The target was a Rieske domain-containing protein.

Target sequence: MFYVCKLDDLEIGDSIKLEQYKPPIAVIRGESGQVYAIDDTCTHAEASFCDGFVEGDTVECPLHMSVFCLKTGAPDNPPAIKAVATHIVNIKDGDVFIEVQR

Starting minibinder sequence: GLHIKPKDAFKSKDPELKKELAKEFAEKIKKILKEFGVNVEEQEEDIEKIKALLAEGKPEVRSAFMKVLKKLLNRLVKKNGNKEIFRRVMAAYQ

Folding the sequences together gives this model.
Amino acid sequence: MFYVCKLDDLEIGDSIKLEQYKPPIAVIRGESGQVYAIDDTCTHAEASFCDGFVEGDTVECPLHMSVFCLKTGAPDNPPAIKAVATHIVNIKDGDVFIEVQR
Amino acid sequence: GLHIKPKDAFKSKDPELKKELAKEFAEKIKKILKEFGVNVEEQEEDIEKIKALLAEGKPEVRSAFMKVLKKLLNRLVKKNGNKEIFRRVMAAYQ
Repeated sequence: MFYVCKLDDLEIGDSIKLEQYKPPIAVIRGESGQVYAIDDTCTHAEASFCDGFVEGDTVECPLHMSVFCLKTGAPDNPPAIKAVATHIVNIKDGDVFIEVQR
Repeated sequence: GLHIKPKDAFKSKDPELKKELAKEFAEKIKKILKEFGVNVEEQEEDIEKIKALLAEGKPEVRSAFMKVLKKLLNRLVKKNGNKEIFRRVMAAYQ
């Protein structure tokens, strides 16, 4: 389990890129207030989801505007067709942790 | 301007290049905001902070730069109801 940040420091639509992982992991707070962890690299093009627009509990790839579900990692629309890996998020006493599933 | 992108400021060790990229990006932001009818003067403090962070252009300030940039853009998208502002500015950064 890896400590990421205080929950209160991760605002709605904010993201944190964990560059120590390969590929990097994006930790993103959706509009629901829930925190998600997905592989940061878009499956269609090598763009960072941390640079992408967050709407609802989705993130839009900044290069070709494929929208990915944060919960499942699945793209909603072309050109992306492959999902990104998701990772477990645990919130304990206002602290955000992830458990990498690779 | 040079034929390189604002994001390249964080990879460069040339202070004059970083300053030029920051200046050009700040002017591009202002131009895009005007196209969407945004009052640029109201955003000047945030734009100057974005400019300063990009002009510093060290790897350790990249996340602070992106946080300020995305907060400005997200606020403007919510106010204007048009995420094209976010897309246009982020494309200019890339």

All structures and outcomes described here were computed, and none was measured in an experiment.

## Trial 1

Lys70→Asn/Lys83→Gly/Phe86→Met ranked far lower than the starting binder, which served as the reference until outranked. In the reference, Lys70 hydrogen-bonded to the backbone of target Cys50 and Gly52, Lys83 lay against target Phe53 while pairing with Glu55 and Glu60, and Phe86 covered target Gly52 and Phe53. The variant could not be placed reliably, perhaps because charge and aromatic packing were removed together.

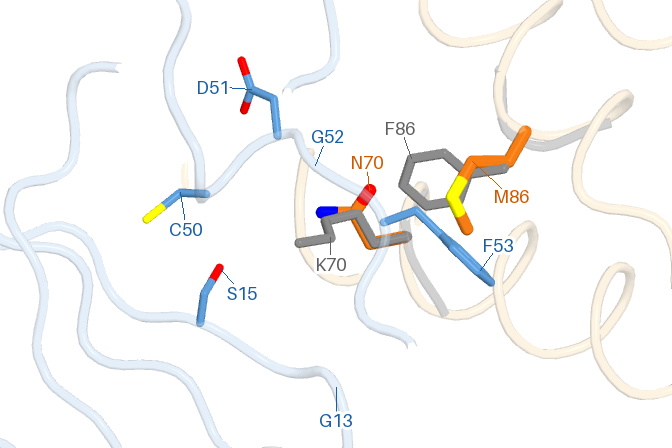
Lys70→Asn/Phe86→Met overlaid on the reference pose near target Cys50, Gly52 and Phe53, with old side chains gray, new ones orange and target residues blue. Only one of the repeated predictions is pictured each time, with dashes for its possible hydrogen bonds; some don't hold up in repeat predictions, and the text doesn't count them.

## Trial 2

Lys71→Arg/Lys83→Met/Phe86→Tyr was predicted to destabilize the complex greatly. Binder Lys71 had formed a salt bridge with target Glu11, which arginine could in principle retain. Methionine, however, could not replace the charge that Lys83 offered to target Glu55 and Glu60, a possible reason why no dependable binding mode emerged.

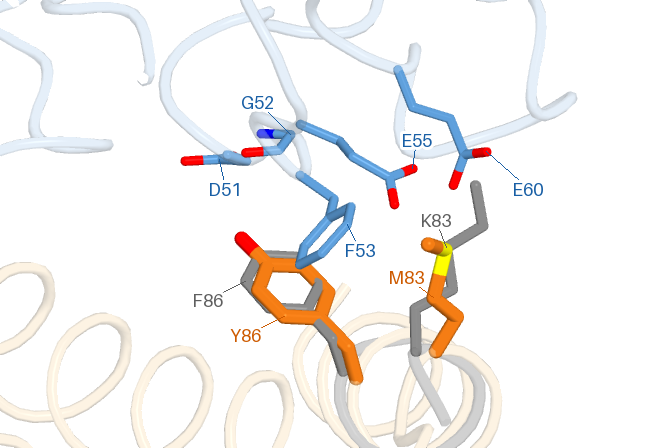
Lys83→Met/Phe86→Tyr on the reference pose, beside target Phe53, Glu55 and Glu60.

## Trial 3

With Met66→Asn/Lys70→Ser, the binder ranked lower, and its placement became uncertain. Binder Met66 had only grazed target Asp51, so the likelier cost lay at position 70, where serine was probably too short to reach the backbone of target Cys50 and Gly52.

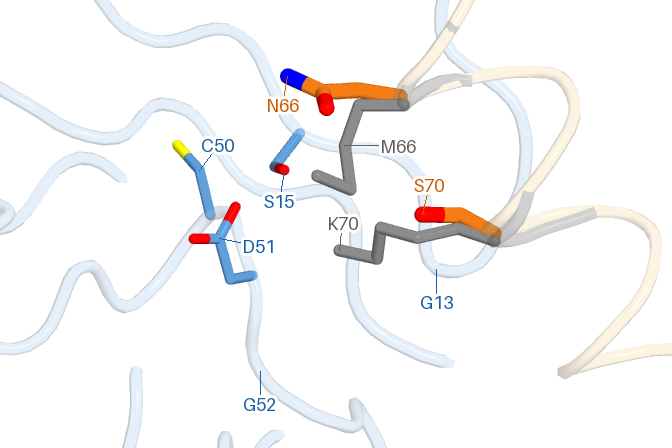
Met66→Asn/Lys70→Ser on the reference pose, near target Cys50, Asp51 and Gly52.

## Trial 4

Val77→Ala/Phe86→Ile was predicted to destabilize the complex. Both original side chains rested against target Phe53, Val77 from the binder's fourth helix and Phe86 from its fifth. Shrinking them may have left that ring poorly covered, although the variant's geometry was too uncertain to show this.

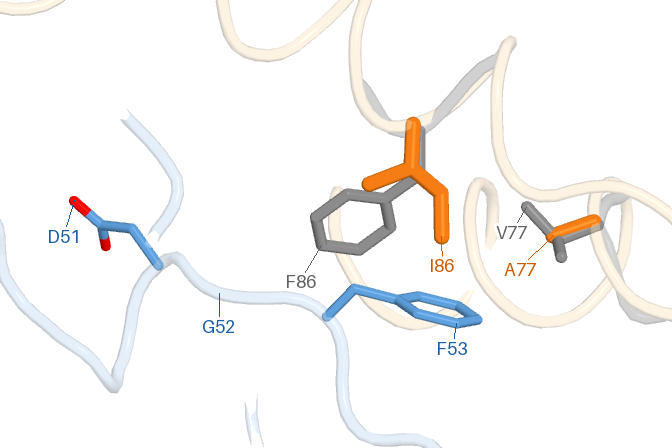
Val77→Ala/Phe86→Ile on the reference pose, around target Gly52 and Phe53.

## Trial 5

The Lys67→Glu/Lys83→Gly/Arg87→Tyr variant ranked far lower and had no well-defined position on the target. Binder Arg87 had lain against target Met65 and shared target Glu60 with binder Lys83, while Lys67 had brushed target Asp9 and Asp14. Removing these positive charges and adding a negative one probably suited the acidic surface poorly.

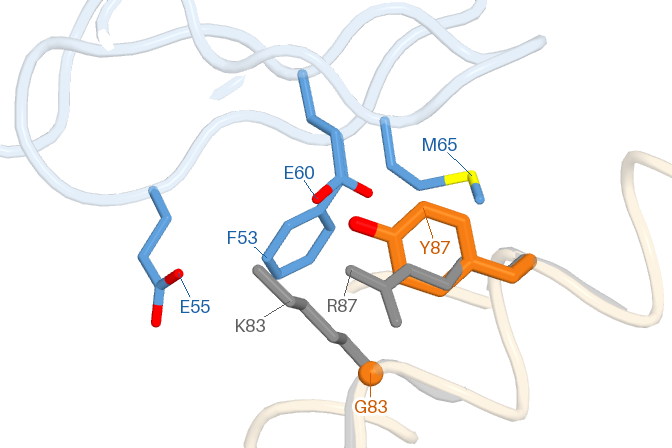
Lys83→Gly/Arg87→Tyr on the reference pose, with target Phe53, Glu55, Glu60 and Met65.

## Trial 6

Glu20→Lys/Asn80→Tyr/Phe86→Trp left the ranking essentially unchanged and was not retained. Binder positions 20 and 80 made no persistent target contact before or after. Tryptophan covered target Gly52 and Phe53 as phenylalanine had, suggesting room for a larger ring, although binder Lys70 lost its hydrogen bond to the target Gly52 backbone.

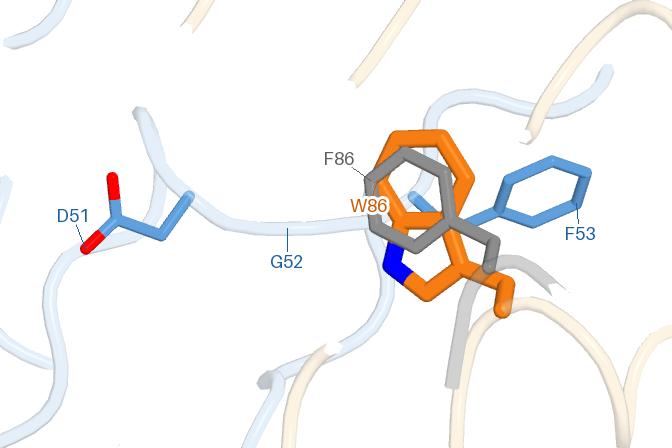
Phe86→Trp beside target Asp51, Gly52 and Phe53.

## Trial 7

Arg62→Asn/Lys70→Met ranked lower, with no trustworthy docked arrangement. Binder Arg62 had formed a salt bridge with target Asp51, which neutral asparagine could not reproduce. Methionine kept much of the length of Lys70 but lacked the amine that had bonded to the target backbone. Either loss could have contributed.

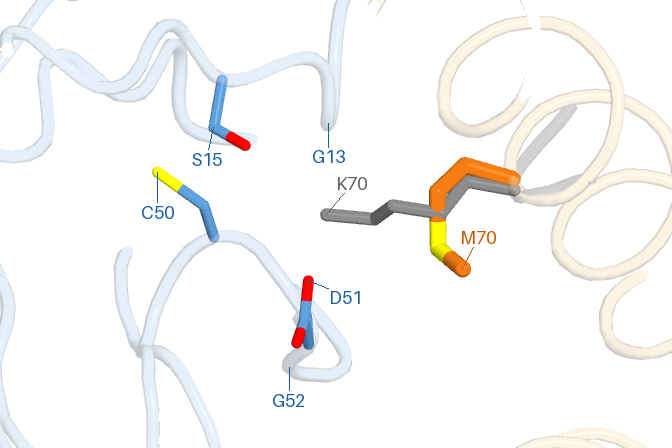
Lys70→Met on the reference pose, near target Ser15, Cys50 and Gly52.

## Trial 8

For Val77→Ser/Lys78→Glu, the prediction was a destabilized complex of uncertain geometry. Serine put a small polar group where valine had met target Phe53. Binder Lys78 had no lasting target contact, but reversing its charge near target Glu31 may have added repulsion.

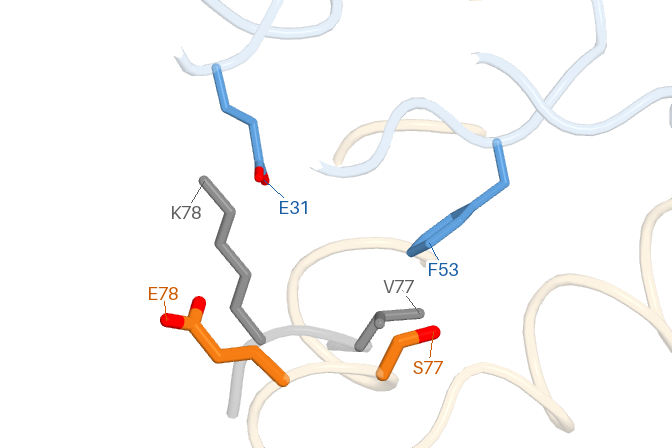
Val77→Ser/Lys78→Glu with target Glu31 and Phe53.

## Trial 9

Lys83→Asn/Phe86→Trp/Arg87→Met ranked far lower, and the binder could not be positioned with confidence. Because tryptophan had been tolerated in trial 6, the more plausible cause was the neutral residues at binder positions 83 and 87, which could not supply the salt bridges to target Glu55 and Glu60.

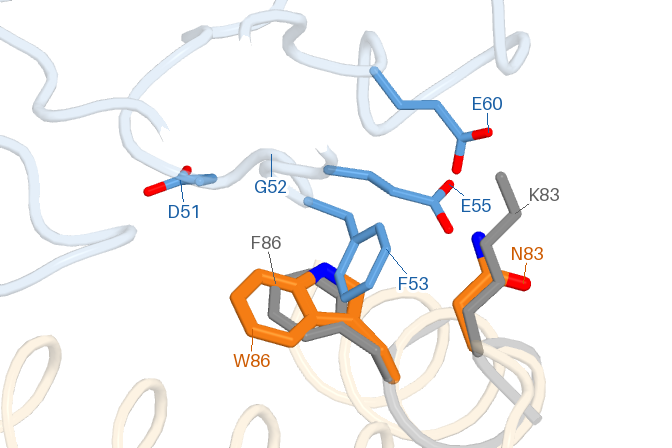
Lys83→Asn/Phe86→Trp on the reference pose, facing target Phe53, Glu55 and Glu60.

## Trial 10

Together, Lys67→Thr/Lys71→Asn were predicted to destabilize the complex. The lysines had faced an acidic stretch of the target, Lys67 lightly contacting Asp9 and Asp14, and Lys71 pairing with Glu11. Shorter, neutral side chains presumably gave up that attraction, though their own contacts could not be established.

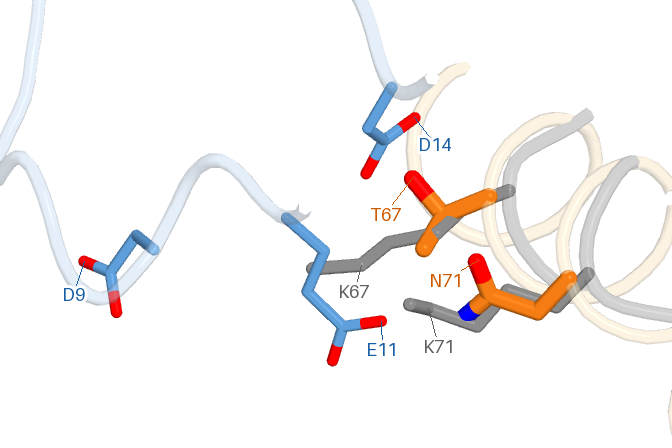
Lys67→Thr/Lys71→Asn opposite target Asp9, Glu11 and Asp14.

## Trial 11

Lys71→His/Phe86→Val/Met90→Arg ranked lower and yielded no reliable pose. Histidine, being mostly uncharged, was probably a poor partner for target Glu11, and valine offered less surface to target Gly52 and Phe53. Binder Met90 had only skimmed target Asp51, and any attraction gained from arginine there did not compensate.

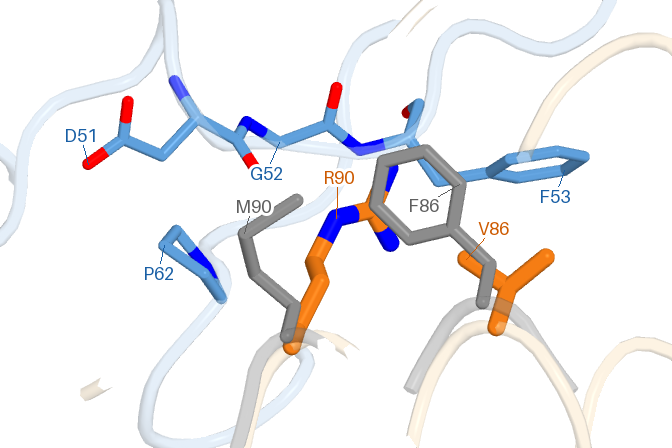
Phe86→Val/Met90→Arg on the reference pose, near target Asp51, Phe53 and Pro62.

## Trial 12

Pro6→His/Phe86→Trp ranked about level with the reference, which remained the starting design. Neither residue at binder position 6 engaged the target steadily, and tryptophan again lay over target Gly52 and Phe53. Binder Lys70 gained packing against target Asp51 but lost its bond to the Gly52 backbone.

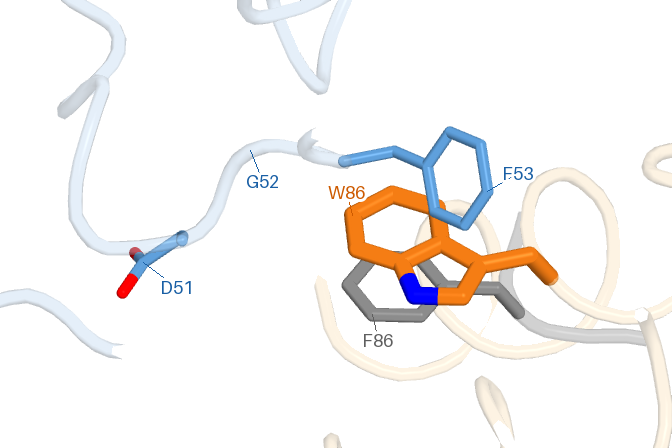
Phe86→Trp alongside target Asp51, Gly52 and Phe53.

## Trial 13

Asn74→Arg/Phe86→Trp ranked far higher and became the reference. Binder Asn74 had scarcely reached target Gly13 and Phe53, whereas arginine packed against target Gly13 and Glu31, formed a salt bridge with Glu31 and hydrogen-bonded to the Val54 backbone. Binder Trp86 covered target Asp51, Gly52 and Phe53 and bonded to the Asp51 backbone.

Elsewhere, binder Lys70 and Lys78 gained salt bridges to target Asp14 and Glu31, respectively, while Arg62 lost its bridge to target Asp51 and Lys70 its bond to target Gly52. Since variants with Trp86 had made little difference in trials 6 and 12, the reach and charge of arginine were the likelier source of the gain. Arg74 was never introduced alone, however, and the two edits may have cooperated.

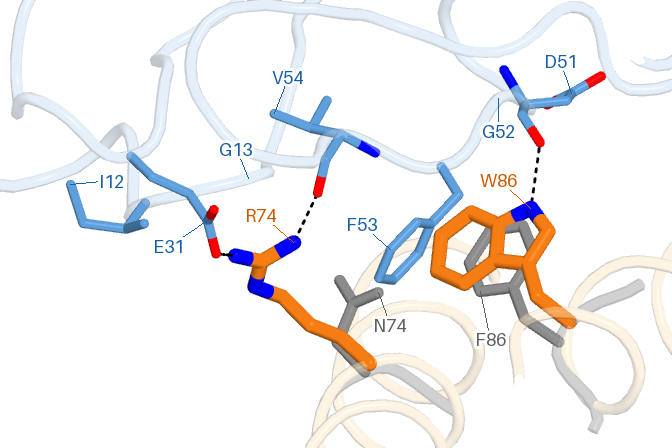
Asn74→Arg/Phe86→Trp among target Gly13, Glu31, Asp51, Phe53 and Val54.

## Trial 14

Lys70→Tyr/Val77→Phe/Arg87→Leu was predicted to destabilize the complex severely relative to the new reference. Binder Lys70 had linked target Asp14, Ser15 and the Cys50 backbone, and Arg87 had paired with target Glu60. Neither replacement carried a charge, and phenylalanine at position 77 may have crowded target Phe53, but the variant's placement remained unresolved.

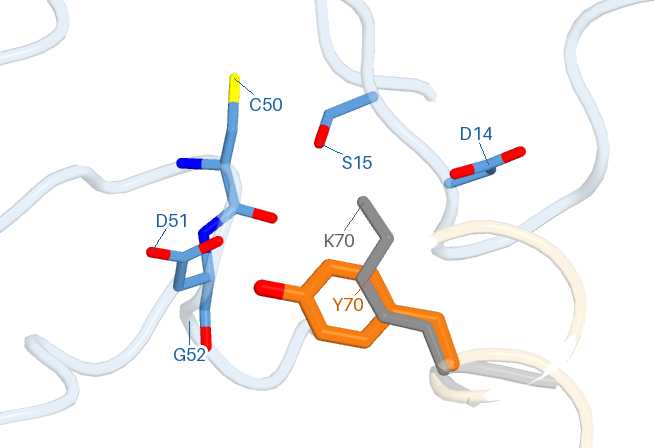
Lys70→Tyr on the reference pose, beside target Asp14, Ser15 and Cys50.

## Trial 15

Asn39→Asp/Met90→Ile/Gln94→Ile was predicted to stabilize the complex, and all three edits joined the reference. At the binder's C-terminus, Ile94 exchanged glutamine's hydrogen bond to target Asp51 for packing against target Leu63. Binder Ile90 kept a glancing contact with target Asp51 and also brushed Pro62, while position 39 still had no consistent partner. Nonpolar contact with this target loop may explain the gain, although no edit was isolated.

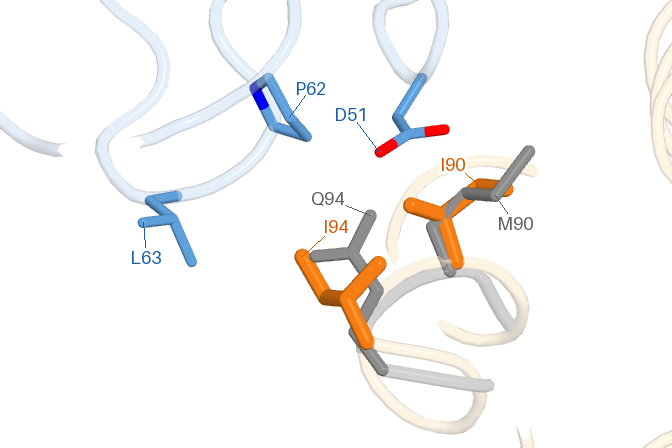
Met90→Ile/Gln94→Ile near target Asp51, Pro62 and Leu63.

## Trial 16

With Arg74→Lys/Lys83→Glu/Ile94→Ser, the design ranked far lower and lacked a credible binding mode. Glutamate at binder position 83 would be expected to repel target Glu55 and Glu60, and serine offered little to target Leu63. Lysine preserved the charge at position 74 but may not have spanned target Glu31 and the Val54 backbone as arginine did.

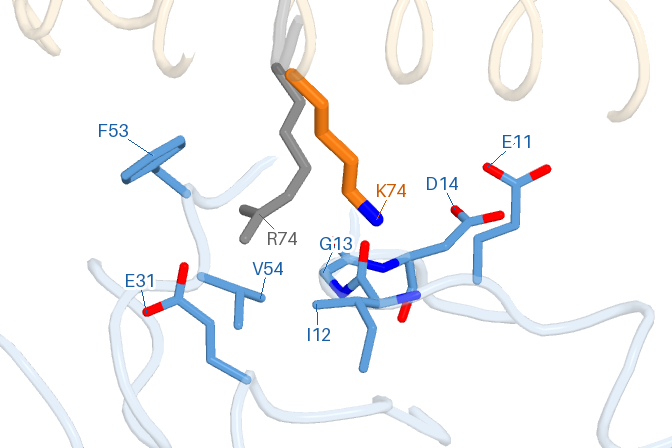
Arg74→Lys on the reference pose, with target Gly13, Glu31 and Val54.

## Trial 17

Arg74→Tyr/Trp86→Phe/Arg87→Glu ranked far lower, and the binder adopted a different pose. Tyr74 hydrogen-bonded to target Glu60 and lay against it and Met65, replacing arginine's links to target Glu31 and Val54. Binder Phe86 met target Phe53 and Met65 without tryptophan's backbone bond, and binder Glu87 only grazed target Leu63 and His64. Losing both arginines probably undermined the original orientation.

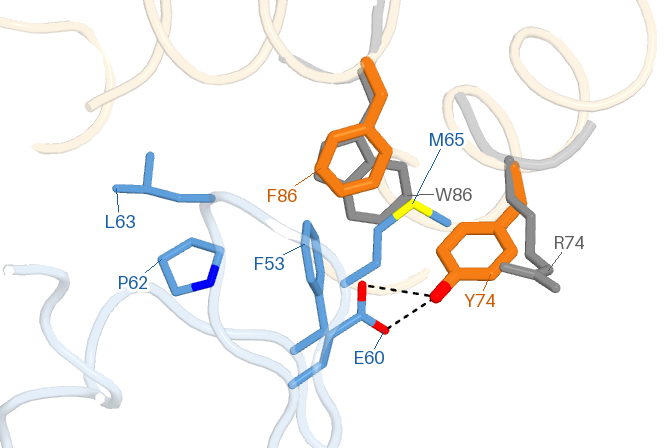
Arg74→Tyr/Trp86→Phe near target Phe53, Glu60 and Met65, with the reference binder overlaid on the new pose.

## Trial 18

Lys67→Arg/Lys71→Ile/Lys83→Met was predicted to destabilize the complex, again with an altered pose. Binder position 67 traded a hydrogen bond to the target Asp9 backbone for a salt bridge with target Glu31. Ile71 had no steady partner, and Met83 settled against target Met65. These contacts apparently did not make up for the lysines' bridges to target Glu11, Glu55 and Glu60.

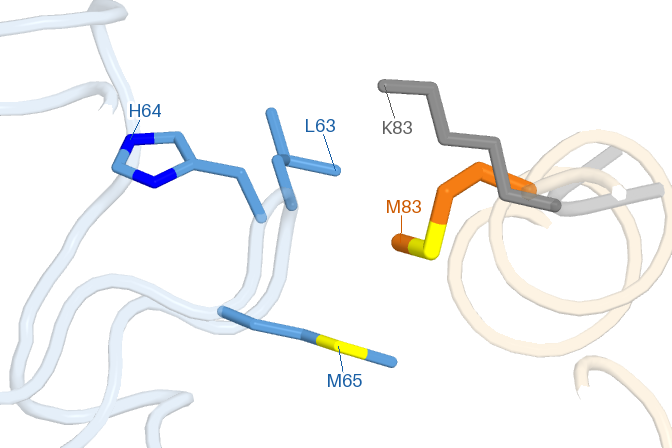
Lys83→Met near target Leu63, His64 and Met65, with the reference binder overlaid on the new pose.

## Trial 19

Trp86→Tyr/Arg87→Tyr ranked far lower. Binder Tyr86 still covered target Gly52 and Phe53 and bonded to the Asp51 and Gly52 backbone. Binder Tyr87 hydrogen-bonded to target Glu60 and the Phe53 backbone, and packed against both residues, Pro62 and Met65. However, the salt bridges from binder Arg87 to target Glu60 and from binder Lys70 to target Asp14 disappeared, suggesting that extensive neutral contacts were a poor substitute for charge pairing.

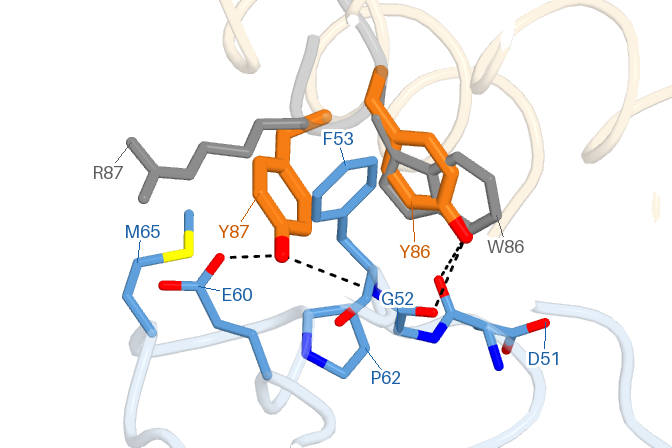
Trp86→Tyr/Arg87→Tyr with target Asp51, Gly52, Phe53, Glu60 and Met65.

## Final design and target preferences

The best design came from trial 15, carried Asn39→Asp/Asn74→Arg/Phe86→Trp/Met90→Ile/Gln94→Ile and ranked far higher than the start, with a confidently predicted interface.

Final sequence: GLHIKPKDAFKSKDPELKKELAKEFAEKIKKILKEFGVDVEEQEEDIEKIKALLAEGKPEVRSAFMKVLKKLLRRLVKKNGNKEIWRRVIAAYI

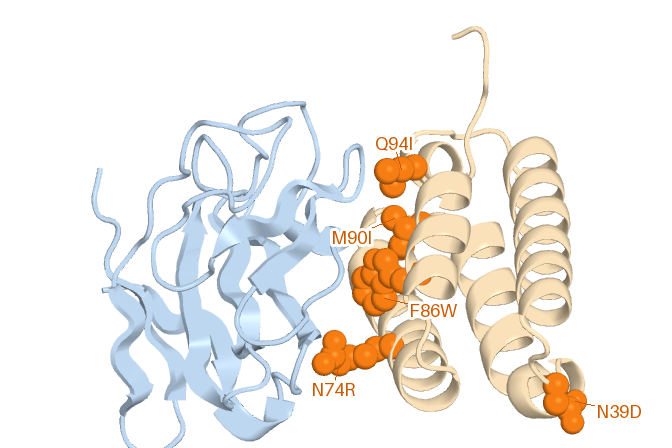
The final complex, with the target pale blue, the binder pale orange and side chains that differ from the start as orange spheres.

The predictions favored long, positively charged side chains facing this acidic site. On the binder's fourth helix, Arg62, Lys70 and Lys71 paired with target Glu19, Asp14 and Glu11, respectively, and Arg74 and Lys78 shared target Glu31. Binder Lys67, Lys70 and Arg74 also hydrogen-bonded to the target backbone. On the fifth helix, Lys83 engaged target Glu55 and, together with Arg87, target Glu60.

Among these charges, the favored arrangement placed a compact nonpolar residue at binder position 77 against target Phe53, tryptophan at 86 over target Asp51 to Phe53, and isoleucine at 94 against target Leu63. Because edits always came in groups, these individual preferences remained inferences. The predictions disfavored variants that neutralized or reversed the interface's positive charges, particularly at binder positions 70, 71, 74, 83 and 87, or that shrank the nonpolar side chains around target Phe53.